Mutating a minibinder against an MmcQ/YjbR family protein

The target was an MmcQ/YjbR family DNA-binding protein from Holdemanella.

Target sequence: MFFASDQANRIANLIYERYGVKPDFPWKDDNGVFRHLDNNKWFSLIMYVSLDALLKNGDSHMLNIMNVKIDISKRDELYEIKGIYPAFHMNHKTWISVVLDDTICDYKIIELIQSSFDLTK

Starting minibinder sequence: MIYDDLTDEQKKEVKELLKKLKKEGVLKSDVTDIDAIFILGNDVVIIDDDASEIRIDKSSSENAQKLYDLIEELQ

Predicted complex (target, then binder):
Amino acid sequence: MFFASDQANRIANLIYERYGVKPDFPWKDDNGVFRHLDNNKWFSLIMYVSLDALLKNGDSHMLNIMNVKIDISKRDELYEIKGIYPAFHMNHKTWISVVLDDTICDYKIIELIQSSFDLTK
Amino acid sequence: MIYDDLTDEQKKEVKELLKKLKKEGVLKSDVTDIDAIFILGNDVVIIDDDASEIRIDKSSSENAQKLYDLIEELQ
Repeated sequence: MFFASDQANRIANLIYERYGVKPDFPWKDDNGVFRHLDNNKWFSLIMYVSLDALLKNGDSHMLNIMNVKIDISKRDELYEIKGIYPAFHMNHKTWISVVLDDTICDYKIIELIQSSFDLTK
Repeated sequence: MIYDDLTDEQKKEVKELLKKLKKEGVLKSDVTDIDAIFILGNDVVIIDDDASEIRIDKSSSENAQKLYDLIEELQ
């Protein structure tokens, strides 16, 4: 168990089952990076942030989020989905943040991860 | 995470410093697009648009130190 939320830990387990990848923690905190085993490129990142940091809404509630790389042509469509937002601390053109609080089901999140995995080969 | 998103002006400064670092041989290739930039210890770490991680030790040159200081100030 690496993360605070149940969904984040389920997703980390599914990433391991699917790709054989465990997260690493370069800041020596609870922000985990998932990398391709062969070239160390980043395909996903799970962080622990406040809603205010993510949405600028004054809400200090803490949650896990996940950043994944996306096809830029899909960005406006993805932003229509509750729980998907402009990426925290990464380029908003090519990355999104997904809240890991069960707003979006695990299957959909794995689809987004697979797309990011393919884009970052 | 130790820094905020860069403004357009700050992105211009970063890109100018990266060009100088390429001329000095500190960087082996051009960095045209940046998906993330942050500090880890003595390094500036860049994630490029191909999701590759690039590390620049601040002691590599005067321009590497300038880049480090710029990113450190923005956090």

All structures and binding outcomes described here were predicted by computation, and none came from an assay.

The binder mutation F38Y was predicted to destabilize the complex with the target. Phe38, in the binder's first strand, lay against the target's Trp27 and Trp42. Tyrosine kept these contacts, and binder Ile34 gained a backbone hydrogen bond to target Asn91, but binder Asp35 lost a hydrogen bond to Asn91 and binder Leu40 drew away from Trp27. The added hydroxyl may have been poorly accommodated in this greasy patch. The starting design remained the running best.

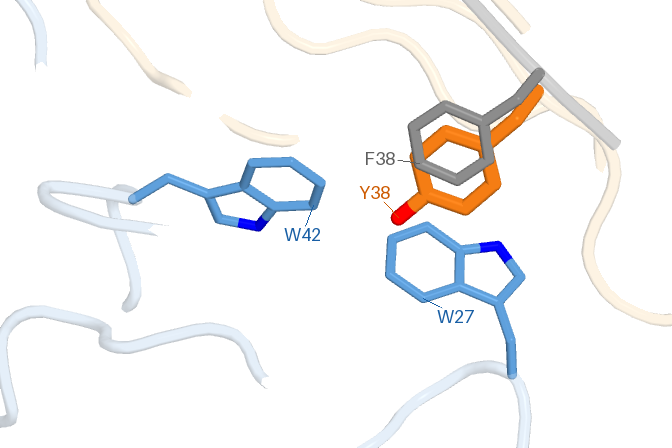
F38Y beside target Trp27 and Trp42, with the old side chain gray, the new one orange and target residues blue, as in all close-ups. These views use one predicted model apiece and draw its polar contacts as dashes; a bond that most other predictions lack is treated as absent in the text.

With D35S/E53K, the complex was expected to form far less readily. Binder Asp35 had made a salt bridge with target Lys69 and hydrogen bonds to Asn91, Thr94 and Trp95. Glu53, in the binder's third strand, had paired with target Arg35 and hydrogen bonded to Trp42. The mutant could not be placed reliably on the target. Removing both carboxylates and putting a positive charge near an arginine plausibly explained the loss, although the two effects could not be separated.

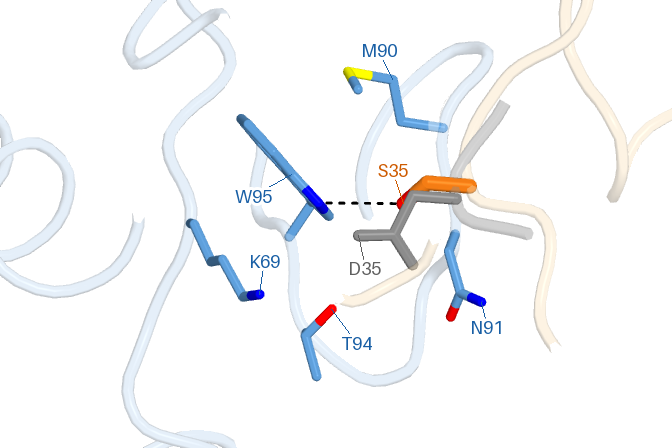
D35S with target Lys69, Met90, Asn91, Thr94 and Trp95.

Y3F/L40W/A51L, compared with the running best, produced much looser predicted binding. Binder Tyr3 had no consistent partner, whereas Leu40 rested against target Pro26 and Trp27, and Ala51 made a backbone hydrogen bond with target Trp42 while touching Thr120. No dependable binding mode emerged. Enlarging both of these contact residues may have crowded the interface.

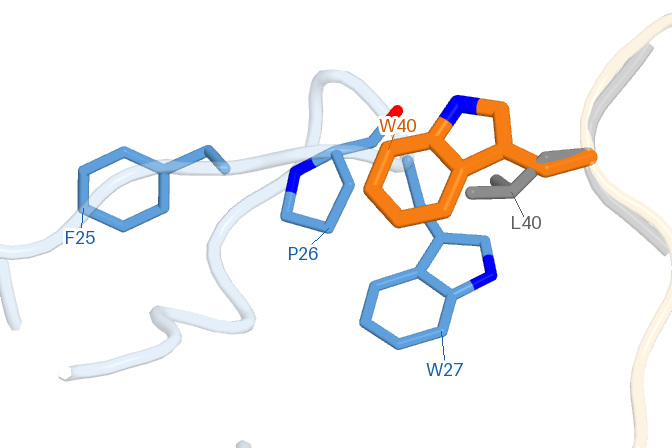
L40W, overlaid on the earlier design's pose, with target Phe25, Pro26 and Trp27.

I34K/L40M/D50S left the modelled stability of the complex about unchanged. Binder position 34 only grazed target Asn91 with either side chain. Met40 kept leucine's contacts with target Pro26 and Trp27 and also reached Trp42, while Ser50 gave up aspartate's salt bridge to target Lys41. The target's Lys69 exchanged binder Asp35 for Asp49 as its partner, and Asp35 lost its hydrogen bonds to Asn91. Gains and losses may have cancelled, and the mutant was not carried forward.

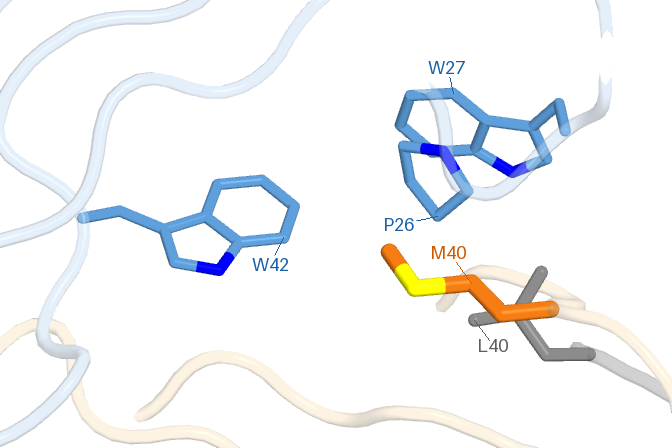
L40M with target Pro26, Trp27 and Trp42.

With L40I/A51L, the complex was predicted to form less readily. Binder Ile40 touched target Pro26 and Trp27, as leucine had. Leu51 reached target Lys41, Lys69 and Trp95 as well as Thr120, but lost the backbone hydrogen bond that alanine had made with Trp42. The larger side chain may have pushed the binder's third strand out of position, a cost that new hydrogen bonds elsewhere apparently did not repay. Isoleucine's share of the loss was unknown.

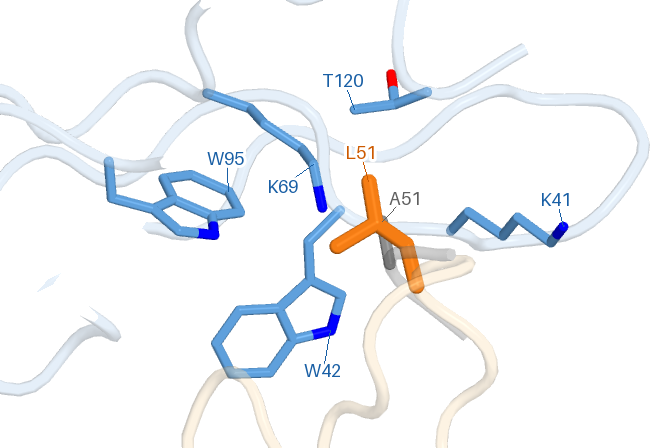
A51L with target Lys41, Trp42, Lys69, Trp95 and Thr120.

F38A/I47Y produced far looser predicted binding than the running best. Binder Phe38 and Ile47, on the first and second strands, had both leaned against target Trp42, with Phe38 also covering Trp27. The mutant's position on the target was uncertain. Alanine removed most of one hydrophobic side chain, and a rigid tyrosine next door was probably a poor way to refill the space.

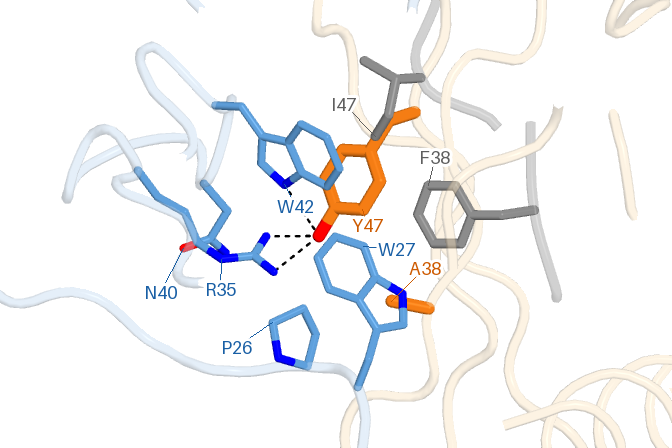
F38A/I47Y with target Pro26, Trp27, Arg35, Asn40 and Trp42.

D5E/A36T destabilized the modelled complex. Binder position 5 only brushed target His92 before and after. Ala36, in the first strand, had touched target Met90, whereas threonine hydrogen bonded to the backbone of His89. Its binder neighbor Asp35 lost the salt bridge to Lys69 and the hydrogen bonds to Asn91. Trading a nonpolar contact for a polar one may have displaced this stretch of strand, though Glu5 could also have contributed.

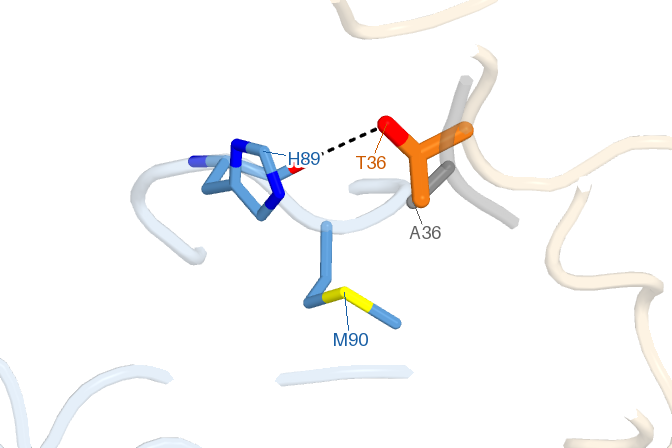
A36T with target His89 and Met90.

With D4G/A36L/S52L, the complex was expected to form more readily. Binder Leu36 kept alanine's contact with target Met90 and extended to Trp42 and His89. Asp4 had lacked a regular partner, but Gly4 made a backbone hydrogen bond with His89, and binder Met1, Tyr3 and Asp5 also gained hydrogen bonds to that residue. Position 52 stayed at the fringe of target Lys41. Leucine at 36 probably filled hydrophobic space while glycine let the amino terminus settle against the target, but neither was tested alone. This mutant became the running best, with all three mutations retained.

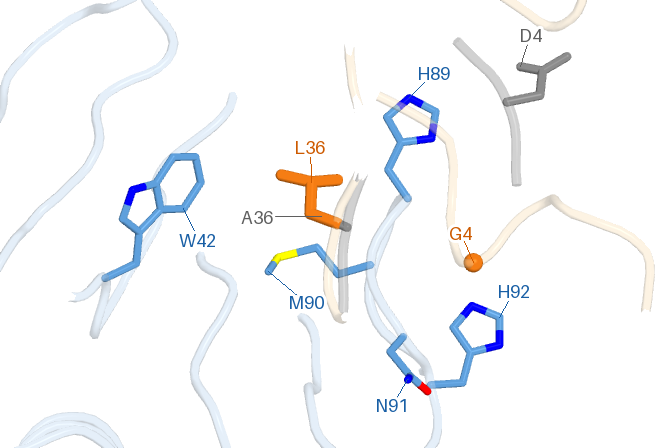
D4G and A36L with target Trp42, His89, Met90, Asn91 and His92.

D35E, compared with the new running best, produced looser predicted binding. The binder's glutamate preserved the salt bridge to target Lys69, the backbone bond with Asn91 and the hydrogen bonds to Thr94 and Trp95, but its side chain no longer nestled against Asn91. Since the charge was the same, the extra methylene presumably fitted this polar site less neatly.

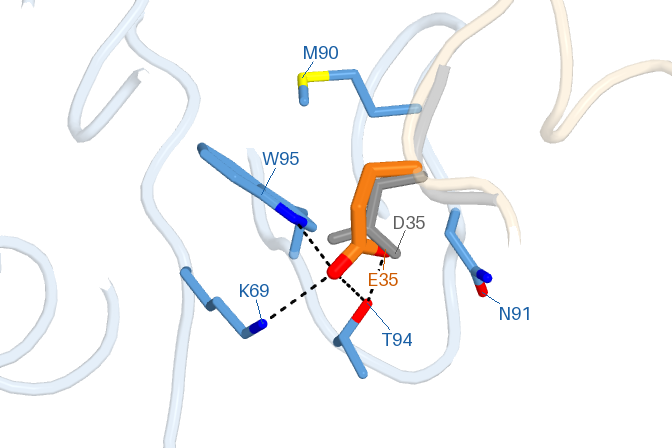
D35E with target Lys69, Met90, Asn91, Thr94 and Trp95.

I34Q was predicted to destabilize the complex severely. Ile34, in the loop before the binder's first strand, had hydrogen bonded to target Asn91 through its backbone, and the mutant had no well-defined placement. The contacts did not explain this, since glutamine offers the same backbone. Lysine had also been tolerated here in an earlier combination, which argued against a simple need for hydrophobicity.

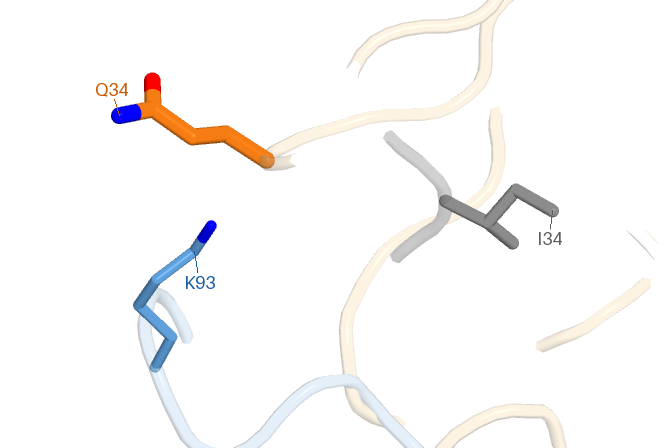
I34Q, overlaid on the earlier design's pose, with target Lys93.

With L40F, the modelled complex formed much less readily. Binder Leu40 had fitted against target Pro26 and Trp27, but phenylalanine merely skimmed Pro26 and lost Trp27. The site seemed to suit a flexible aliphatic chain better than a ring, consistent with the earlier tolerance of the methionine-containing mutant and the poor showing of the tryptophan-containing one.

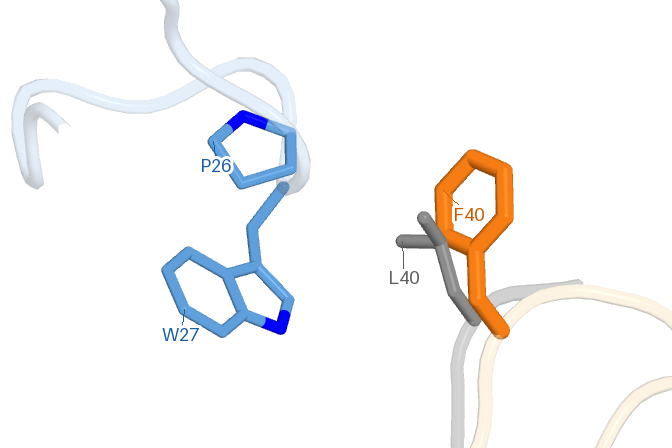
L40F with target Pro26 and Trp27.

E53M produced far looser predicted binding than the running best, with no trustworthy arrangement of the two proteins. Methionine is close to glutamate in size, but could replace neither the binder's salt bridge to target Arg35 nor its hydrogen bond to Trp42. Together with the earlier lysine-containing mutant, this suggested that the carboxylate was what mattered.

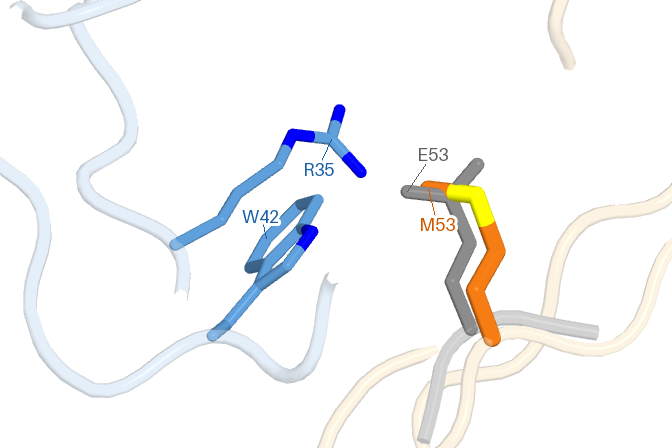
E53M with target Arg35 and Trp42.

Y3W/I39V stabilized the predicted complex. Binder Trp3 kept tyrosine's backbone hydrogen bond with target His89 and added side-chain contact with Asn91. Position 39 had no lasting target contact as either residue. Binder Asp35 regained a hydrogen bond to Asn91, while Asp33 lost a salt bridge to target Lys93. The broader indole ring was a plausible source of the gain, although an indirect effect of valine could not be excluded. Both mutations entered the running best.

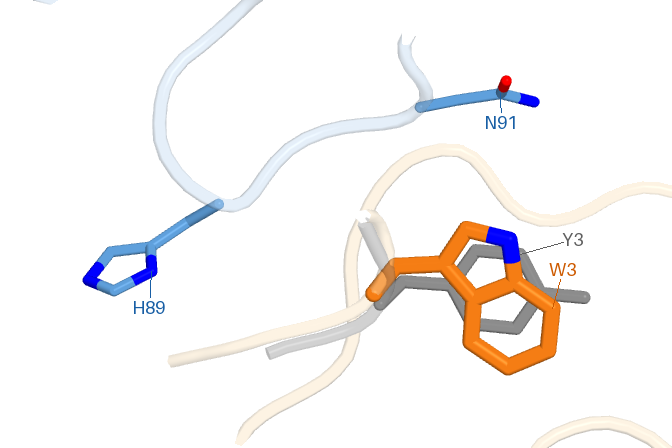
Y3W with target His89 and Asn91.

With I2L/L36V/F38A, the complex was expected to form far less readily. Binder Ile2 had been marginal to target His89, but Leu36 and Phe38 together had covered target Trp27, Trp42, His89 and Met90. The mutant found no convincing seat. Shortening both side chains probably hollowed out the hydrophobic center of the interface. F38A had again accompanied a large loss, though never on its own.

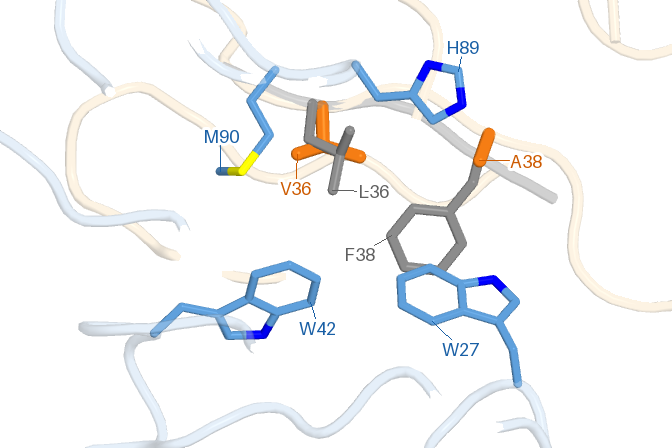
L36V and F38A with target Trp27, Trp42, His89 and Met90.

K15F, compared with the running best, produced tighter predicted binding. Position 15 lay in the binder's first helix, and neither residue engaged the target. Binder Asp33 gained a hydrogen bond to target Asn91 and recovered its salt bridge to Lys93, while Asp5 lost hold of His89 and Asp35 lost a hydrogen bond to Asn91. These shifts did not clearly explain the gain, which may have arisen within the binder's own fold. K15F joined the running best.

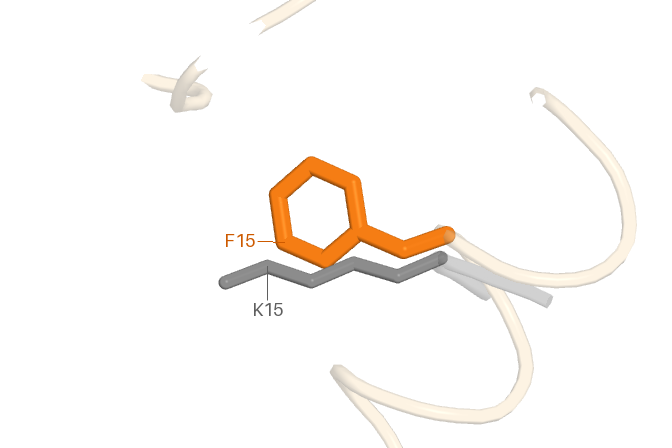
K15F, with no target residue near enough to be drawn.

I54H strongly destabilized the modelled complex. Position 54, in the binder's third strand, made no sustained target contact before or after, yet binder Asp33 lost its bonds to target Asn91 and Lys93. A polar ring may have disturbed the internal packing that supported the binding strands, but the contacts alone did not establish a cause.

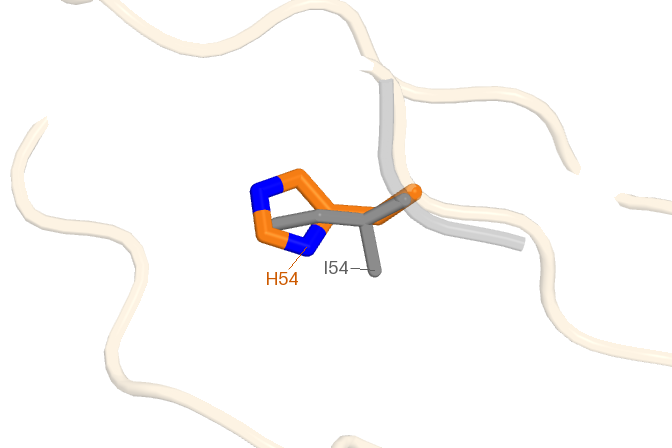
I54H, with no target residue near enough to be drawn.

With K28S, the complex was predicted to form about as readily as before. Neither lysine nor serine in this binder loop engaged the target, and no contacts changed elsewhere. The mutation was not kept.

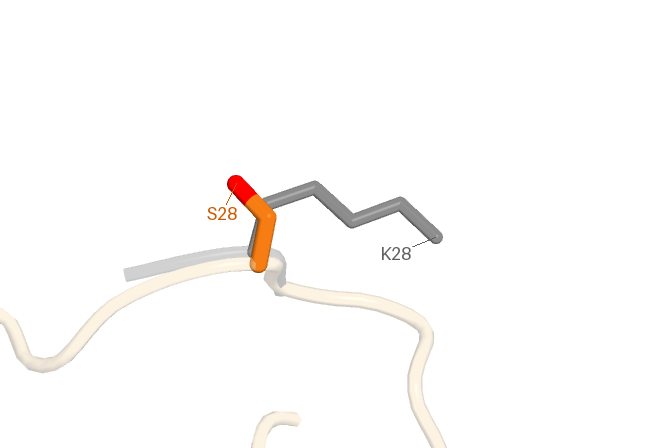
K28S, with no target residue near enough to be drawn.

The best design overall carried Y3W/D4G/K15F/A36L/I39V/S52L. It was predicted to bind far better than the starting design, and its interface was modelled with confidence.

Final minibinder sequence: MIWGDLTDEQKKEVFELLKKLKKEGVLKSDVTDIDLIFVLGNDVVIIDDDALEIRIDKSSSENAQKLYDLIEELQ

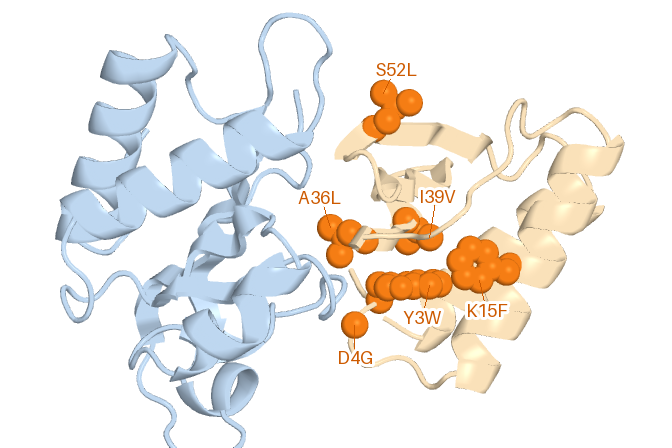
The whole final complex, with the target pale blue, the binder pale orange and side chains that differ from the start as orange spheres.

The predictions favored a closely fitted hydrophobic surface over the target's Pro26, Trp27, Trp42 and Met90, supplied by binder Leu36, Phe38, Leu40 and Ile47. Around it they favored carboxylates facing the target's positive charges, especially the short Asp35 at Lys69 and Glu53 at Arg35. Backbone hydrogen bonds completed the interface, with a small Ala51 against target Trp42, Ile34 against Asn91, and Trp3 and Gly4 along His89. Away from the interface, hydrophobic residues were preferred at binder positions 15 and 54.

The predictions disfavored a hydroxyl on the ring at binder position 38, an aromatic side chain at 40, a longer acid at 35, glutamine at 34 and loss of the charge at 53. Combinations that shrank the residues at 36 or 38, or enlarged those at 47 or 51, also fared poorly, although those mutations were never isolated.